# Designing a nanobody against a DUF1492 protein

The target is a DUF1492 domain-containing protein from Peptoniphilus.

Target sequence: MTKKEFREIIYLDHLINSKLRLLDNLKSSRLQVKGMQLKSDVVQVSKQGNKQEDLIIRILDLEKEITKDIDKLIREKKKAKTIIDKLDGPYKVIMSMRYLECMKWEEIAYRLDYSIQAVYKIHGQALKRVE

Starting nanobody, numbered sequentially along the chain: EVQLVESGGGLVQAGGSLRLSCAASGFTFSFAIFYWYRQAPGKEREWVAAIFVSGSTEYADSVKGRFTISRDNSKNTVYLQMNSLKPEDTAVYYCNVVKYGLRRGLKDYWGQGTQVTVSS

Backbone model:
């Protein structure tokens, strides 16, 4: 795997999490619109019905996107695990925390009791070892 | 709180069939990928089959064409249909789920396993 492919794992994890937050917001908005539709006078039904249909379409489309992204993340993590498992010592530990657990650099440094600069140095050396 | 319970294992003659079940509780099936693994005595655990969030499936070469993984989201259950069984298929079969959760990322969970024994 290339350095770019490893970084895409992190990007994809962040993207999925952002899409899941958006999905939560859309589902909450749909429930609010549905609740208004059940409680409101008939005059507002057609306008609320159109918003309901628009939200349903957006939710379904977003769910399809998240599905594709998760399947891709799983495949990329499997490739990464195969490569990382060949590493030893702190190289294996840092690469696992970063790319298999998608941990932030600051948290990796904190948990290992390393400076962030030491984490970056070891990470750079690990990338050279995996080509 | 997440629990996976495998069932459907047993003793079967070579050439026979079994259907394994993995009942999941404590989470919804959305955004989850399921795997079957197996482990024969004295050997490393090996991957058998996967069913992805999209529904696409993958199989180890040793079982391709004989085993079928499937899922029923309404019953929170994953199945492994095993046909044309061979003595080499004798192992403890494990269900494994990997689920993506908001703020949690990917998390994995394992069942306790179910024994499959194929006699010649």
């Amino acid at each position: 795997m290339t350095k770019k492919e490893f970084r895409e794992i992190i990007y994809l994890d962040h993207l999925i999490n952002s899409k899941l937050r958006l999905l939560d917001n859309l589902k909450s908005s749909r429930l609010q619109v549905k609740g208004m539709q059940l409680k409101s006078d008939v005059v507002q039904v057609s306008k609320q019905g159109n918003k309901q249909e628009d939200l349903i379409i957006r939710i379904l489309d977003l769910e399809k996107e998240i599905t594709k992204d998760i399947d891709k993340l799983i495949r990329e993590k499997k490739k990464a695990k195969t490569i990382i498992d060949k590493l030893d010592g702190p190289y294996k530990v840092i690469m696992s925390m970063r790319y298999l657990e998608c941990m932030k650099w600051e948290e990796i440094a904190y948990r290992l009791d390393y400076s962030i600069q030491a984490v970056y140095k070891i990470h750079g050396q690990a990338l050279k070892r995996v080509e | 709180e997440v629990q996976l319970v495998e069932s459907g294992g047993g003793l079967v003659q070579a050439g026979g069939s079994l259907r394994l079940s993995c009942a999941a509780s404590g989470f919804t099936f959305s955004f989850a990928i399921f795997y079957w693994y197996r482990q024969a005595p004295g050997k490393e655990r090996e991957w058998v089959a996967a069913i992805f969030v999209s529904g696409s499936t993958e199989y180890a070469d040793s079982v391709k064409g004989r085993f079928t993984i499937s899922r029923d989201n309404s019953k929170n259950t994953v199945y492994l249909q095993m046909n044309s069984l061979k003595p080499e298929d004798t192992a403890v079969y494990y269900c494994n789920v990997v689920k993506y959760g908001l703020r949690r990322g990917l998390k994995d969970y394992w069942g306790q396993g179910t024994q499959v024994t194929v006699s010649s």

Nothing here was measured; every structure and outcome is a prediction.

1. Does binding go down after F31Y, F52G and Y100F? Prediction: yes, sharply, so the starting nanobody remains the working design. In that design, Phe31 in CDR1 lies against target Leu20, Leu23, Ile66 and Ile70, and Phe52 in CDR2 against Asp71, Ile74 and Arg75. The binder's Tyr100, in CDR3, hydrogen-bonds to target Asp13 and covers Ile16, Leu20, Ile70 and Leu73. The variant has no reliable placement, so its contacts cannot explain the loss.

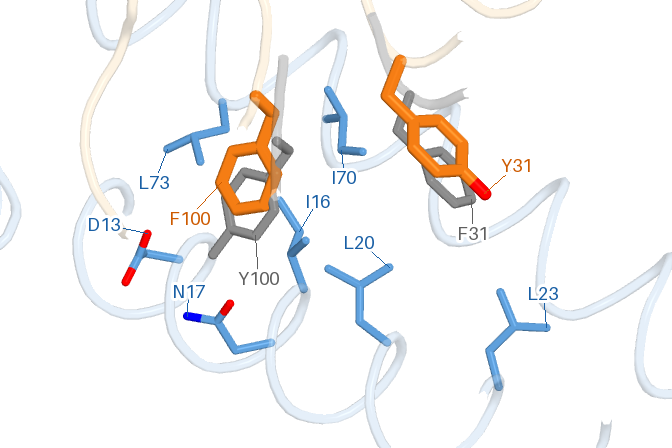
Y100F and F31Y near target Asp13, Leu20 and Ile70, with old side chains gray, new ones orange and target residues blue. In every panel, a dashed line is a polar contact in that particular model; the text counts only contacts that most of the models share.

2. If we introduce F31Y, I33P and F52M, does binding drop? Prediction: yes, steeply. The binder's Ile33, in CDR1, originally touches target Ile74. Proline could strain that loop, and methionine replaces a flat ring with a flexible chain, but the modelled complex is too uncertain to test either idea.

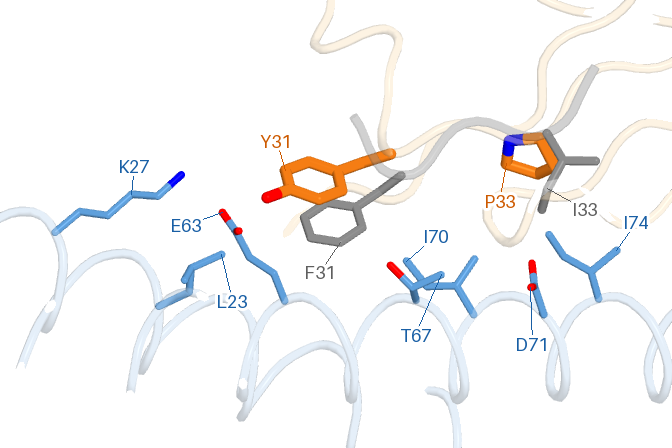
F31Y and I33P with target Leu23, Ile70 and Ile74.

3. Do F31W, V98M and Y100F leave binding better or worse? Prediction: much worse. The binder's Val98, in CDR3, also rests on target Ile74. Larger side chains at 31 and 98 might crowd the interface, though no dependable pose emerges to show it.

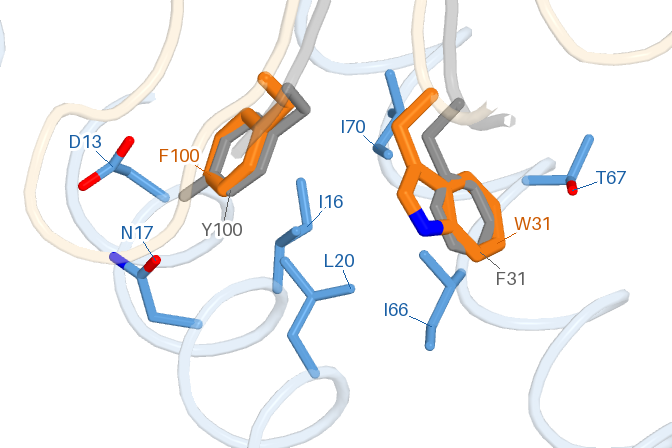
Y100F and F31W with target Asp13, Leu20 and Ile66.

4. Is the variant with F31S, G105I and L106F an improvement? Prediction: no, a long step backward. Serine gives up the hydrophobic ring at binder position 31. In CDR3, bulkier residues replace Gly105, which grazes target Asp13, and Leu106, which meets Leu73, Ile74 and Lys77. Their new contacts remain unresolved.

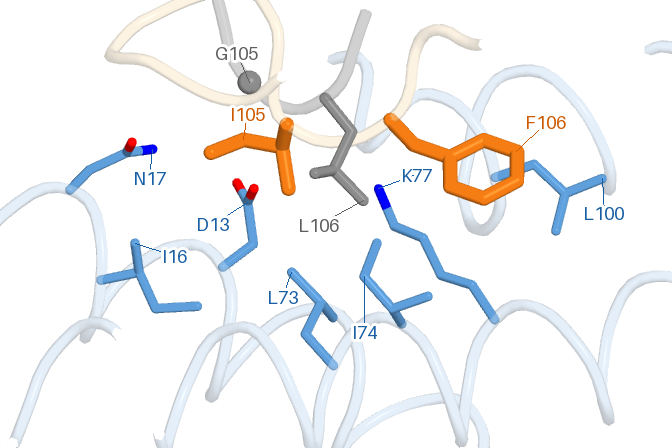
L106F and G105I with target Asp13, Leu73 and Lys77.

5. Do V53L, Y100F and L102P help or hurt binding? Prediction: they hurt badly. The binder's Val53, in CDR2, touches target Thr67 and Ile70, while Leu102, in CDR3, touches Asn17, Leu20 and Arg21. Proline may restrict CDR3, but without a credible pose the cause stays open.

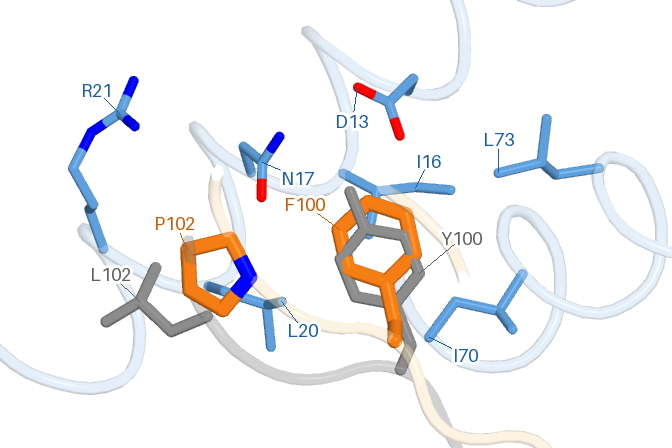
Y100F and L102P with target Asn17, Leu20 and Arg21.

6. How does affinity change with F52Q, R103E and L106Q? Prediction: it falls. Of the old ring's partners, binder Gln52 keeps only target Asp71, and Gln106 merely brushes Ile74 and Lys77. In CDR3, Glu103 loses Arg103's backbone hydrogen bond to target Asn17, and Tyr100 lets go of target Asp13. A new salt bridge from binder Glu58 to target Lys78 apparently cannot compensate. Polar glutamines probably cover this hydrophobic surface poorly.

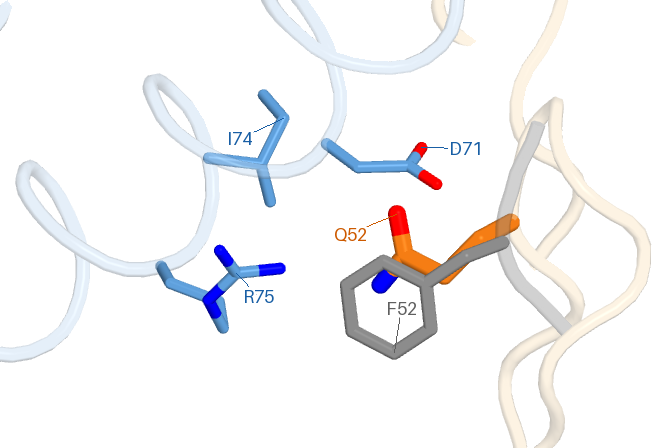
F52Q with target Asp71, Ile74 and Arg75.

7. After V53I, L102A and R103L, does binding weaken? Prediction: yes, greatly. These edits enlarge the side chain beside target Thr67, shorten the one on target Leu20 and remove a positive charge from CDR3. The variant cannot be placed with confidence, so no particular contact can be blamed.

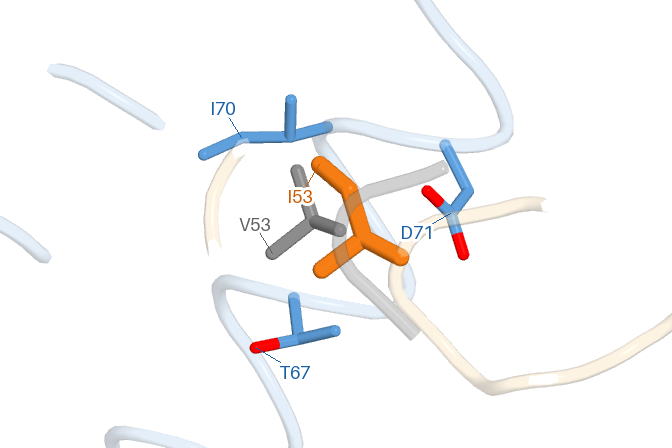
V53I with target Thr67, Ile70 and Asp71.

8. If we make Y100K, L102S and G105N, does binding go down? Prediction: yes, a long way. All three make CDR3 more polar, and lysine puts a charge where a ring covered target Ile16, Leu20 and Leu73. Burying that charge would probably be costly, although there is no trustworthy pose to inspect.

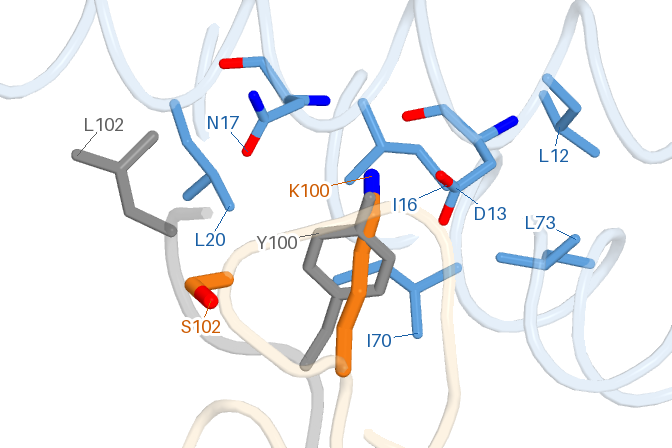
Y100K and L102S, laid onto the earlier design's pose, with target Ile16, Asn17 and Leu20.

9. Is binding better or worse with V53A, S54A and V98I? Prediction: better, and this becomes the working design. In the binder's CDR2, Ala53 gives up target Ile70 but keeps Thr67. Ala54 loses serine's side-chain hydrogen bond to target Asp71 and gains contact with Thr67, and both alanines retain their backbone bonds to Asp71. Binder Ile98 stays on target Ile74. Elsewhere, binder Phe31 reaches target Thr67, and binder Tyr35 hydrogen-bonds to target Lys78. Smaller CDR2 side chains may let the binder settle more snugly, but the three edits share the credit.

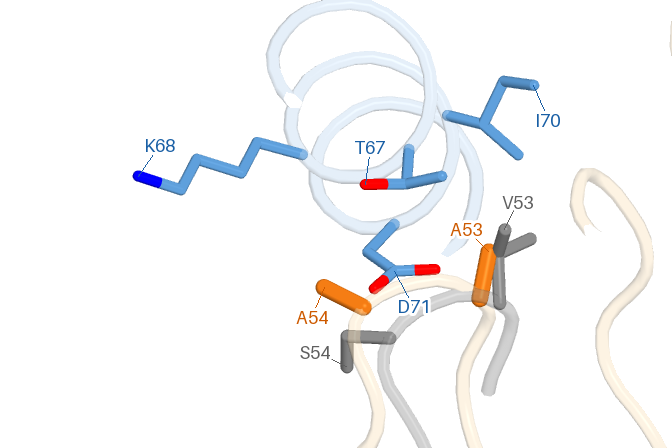
V53A and S54A with target Thr67, Ile70 and Asp71.

10. Would F31Y, Y100F and R103G improve on the new working design? Prediction: no, they set it back. Binder Tyr31 loses the contacts phenylalanine had with target Leu23 and Glu63. Phe100 keeps its hydrophobic partners but leaves target Asp13 and Asn17, and Gly103 makes no lasting contact. Binder Phe52 also slips off target Ile74. Several small losses may be adding up.

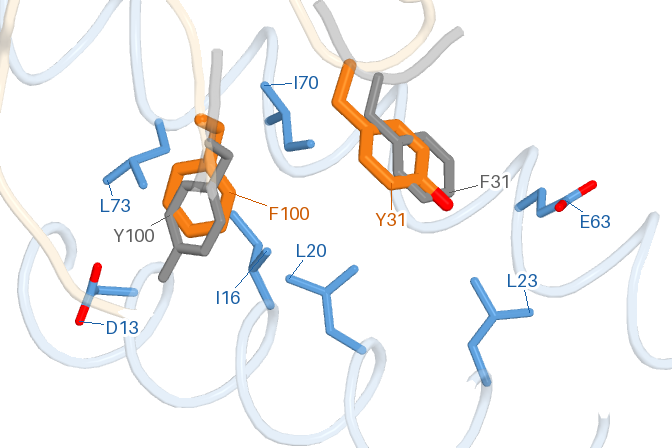
Y100F and F31Y with target Asp13, Leu23 and Glu63.

11. Do Y100F, L102V and R103Y hurt or help? Prediction: neither, so the working design stays. Binder Phe100 loses tyrosine's hydrogen bonds but still covers target Ile16, Leu20, Ile70 and Leu73. Val102 loses steady contact, and Tyr103 only skims target Asn17 and Arg21. This suggests that the ring at 100 matters more than its hydroxyl or the side chains at 102 and 103.

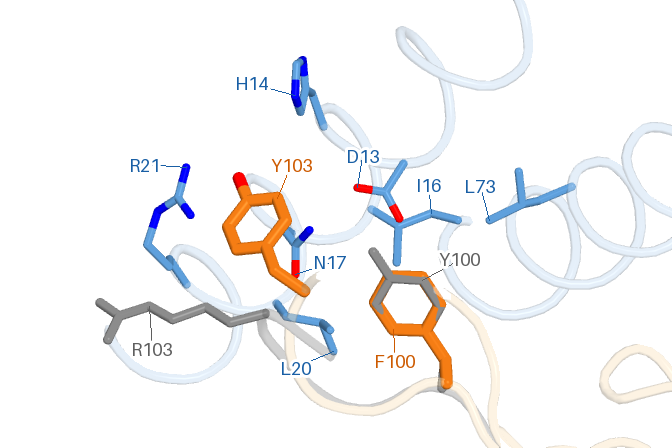
Y100F and R103Y with target Asp13, Asn17 and Arg21.

12. What happens to affinity with F31M, Y35W and G105N? Prediction: it falls sharply. Binder Met31 holds target Leu20, Ile66 and Ile70 but loses Leu23, Glu63 and Thr67. In CDR1, Trp35 leans on target Lys78 without tyrosine's hydrogen bond, while Asn105 in CDR3 only grazes the target. Binder Phe52 and Leu106 both leave target Ile74. Thinner hydrophobic coverage is a plausible cause.

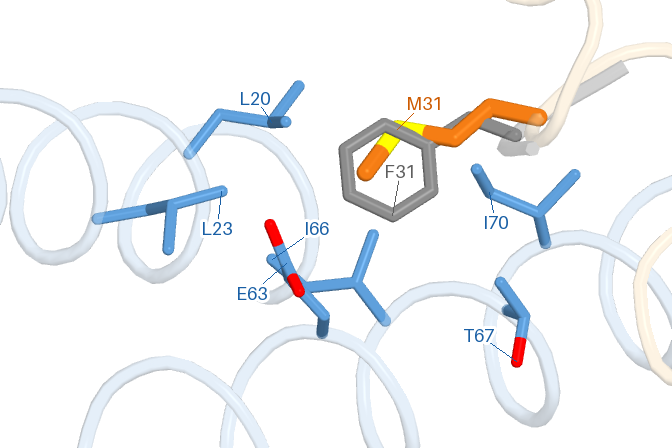
F31M with target Leu20, Leu23 and Thr67.

13. Does binding decline after F31Y, I33A and F52A? Prediction: yes. Binder Tyr31 gains a hydrogen bond to target Glu63 but leaves Ile66, Thr67 and Ile70. Ala33 and Ala52 scarcely reach the target, where the larger residues both touched its Ile74. One new polar bond seems poor payment for that much lost packing.

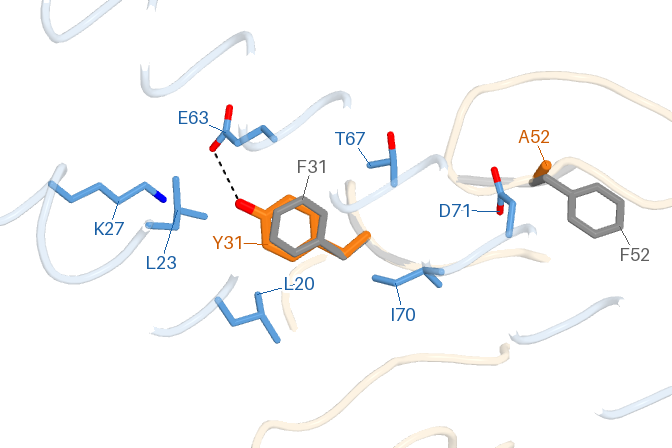
F31Y and F52A with target Glu63, Ile70 and Asp71.

14. If we introduce Y100F, L102R and D108E, does binding drop? Prediction: no, it holds about steady, and the edits are not kept. Binder Phe100 preserves tyrosine's packing without its hydrogen bonds. Arg102 still touches target Leu20, and adds a backbone bond to Asn17 and a salt bridge to Asp24. Position 108 in CDR3 has no steady contact before or after. Gains and losses may cancel, especially as binder Arg104 now approaches the like-charged target Arg111.

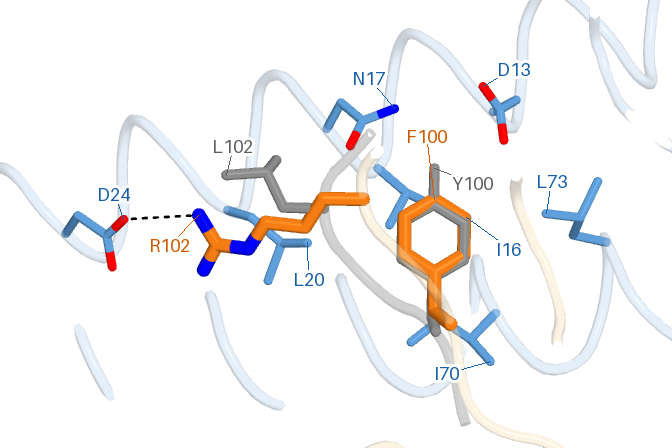
Y100F and L102R with target Asn17, Leu20 and Asp24.

15. Do I33A, Y100F and R103G leave binding better or worse? Prediction: better, and all three enter the working design. Binder Phe100 sheds the hydroxyl's bonds but keeps all its packing, and Gly103 retains the backbone bond to target Asn17, which needs no side chain. Ala33 and Phe52 lose their hold on target Ile74, so the contacts do not explain the gain. Step 10 differs only in having Tyr31 and Ile33, which suggests that Phe31, Ala33 or their pairing makes the difference.

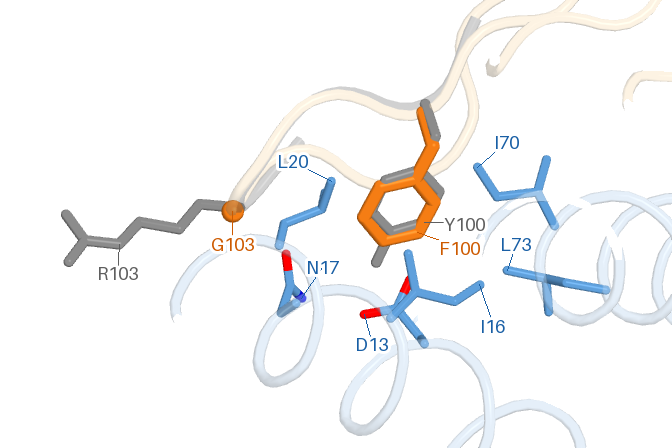
Y100F and R103G with target Asp13, Ile16 and Asn17.

16. Are F31Y, F52G and S56D an improvement on this working design? Prediction: no, a step backward. Binder Tyr31 loses target Leu23 and Glu63, and Gly52 has no ring to lay against Asp71 and Arg75. In CDR2, Asp56 loses serine's hydrogen bond to target Arg75 and forms no salt bridge, despite the opposite charges. Binder Leu102 also leaves target Asn17 and Leu20. New contacts from binder Ala54 and Leu106 seem insufficient to offset this.

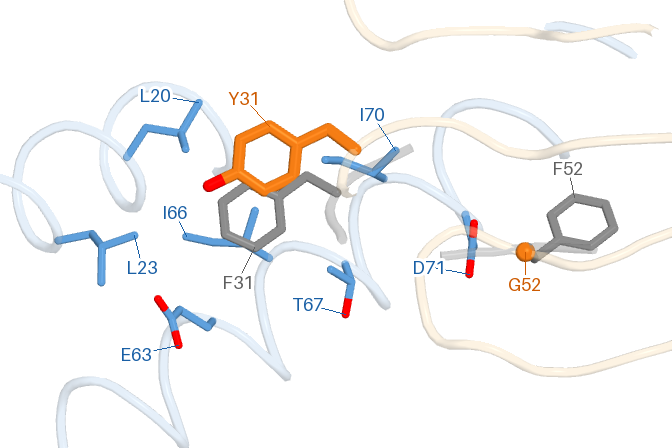
F31Y and F52G with target Leu23, Glu63 and Asp71.

17. Do S30R, F31Y and K99Y help or hurt? Prediction: neither, and the working design is unchanged. This time binder Tyr31 keeps all of phenylalanine's contacts. Arg30 in CDR1 only brushes target Glu63 and Thr67, and position 99 in CDR3 still makes no steady contact. Tyrosine at 31 therefore seems tolerable when the ring stays seated.

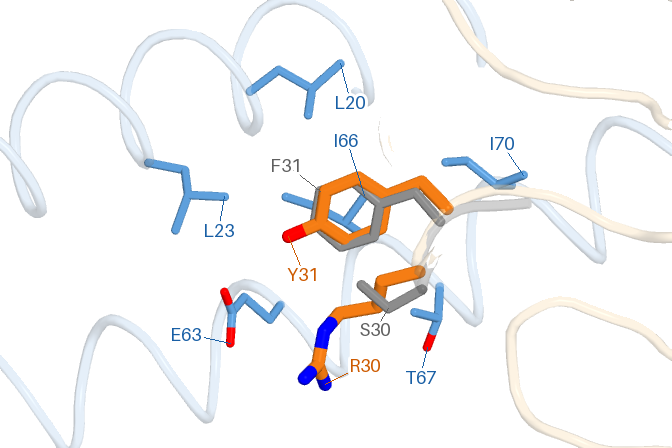
F31Y and S30R with target Leu23, Glu63 and Thr67.

18. How does affinity respond to Y35R, F100L and L106I? Prediction: it falls steeply. Arginine adds a charge at binder position 35, near target Ile74, leucine removes the ring at 100, and isoleucine reshapes the side chain facing target Leu73 and Lys77. Any of these could disturb packing, but the pose is too uncertain to say which.

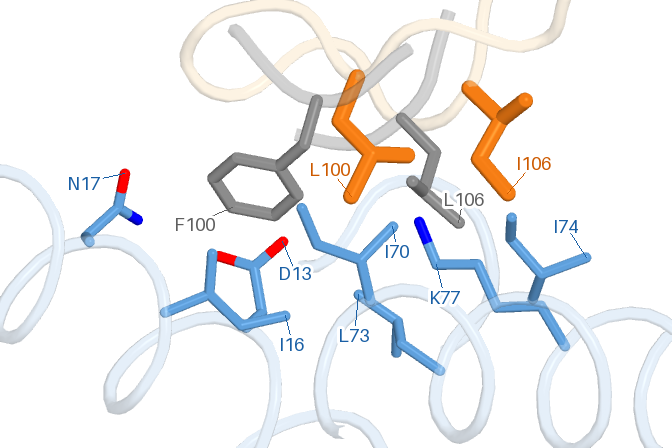
F100L and L106I, laid onto the earlier design's pose, with target Ile16, Leu73 and Lys77.

The best design overall comes from step 15 and carries I33A, V53A, S54A, V98I, Y100F and R103G. It is predicted to bind far better than the start, with a confidently modelled interface.

Final sequence: EVQLVESGGGLVQAGGSLRLSCAASGFTFSFAAFYWYRQAPGKEREWVAAIFAAGSTEYADSVKGRFTISRDNSKNTVYLQMNSLKPEDTAVYYCNVIKFGLGRGLKDYWGQGTQVTVSS

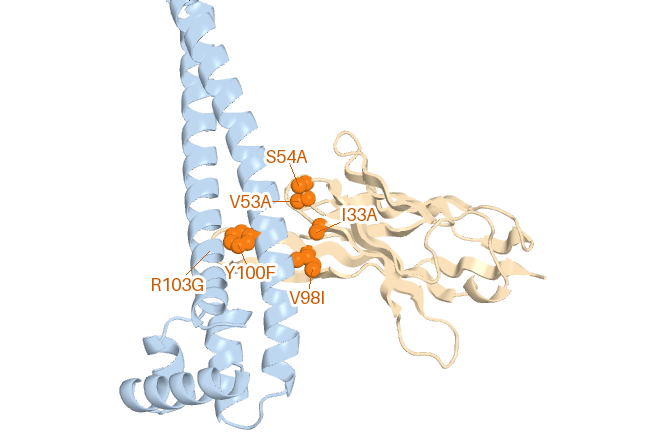
The whole final complex, with the target pale blue, the binder pale orange and side chains that differ from the start as orange spheres.

What does this target want from a binder? The predictions favor hydrophobic coverage of its helical face, led by two aromatic rings. Binder Phe31 covers target Leu20, Leu23, Ile66 and Ile70, while Phe100 covers Ile16, Leu20, Ile70 and Leu73 and needs no hydroxyl. A third ring, Phe52, lies against target Asp71 and Arg75. The binder's aliphatic Ile98 and Leu106 attend to target Ile74.

Small residues suffice at binder positions 53, 54 and 103, where the backbone bonds to target Asp71 or Asn17, and at 33. Binder Ser56 supplies a hydrogen bond to target Arg75. Position 102 looks more permissive, accepting leucine, valine or arginine.

The predictions argue against removing the rings at 31, 52 or 100, replacing Leu106 or Gly105, enlarging position 53, or putting proline at 33 or 102. Every variant with such a change fares worse, though always alongside other edits, so each warning is an inference.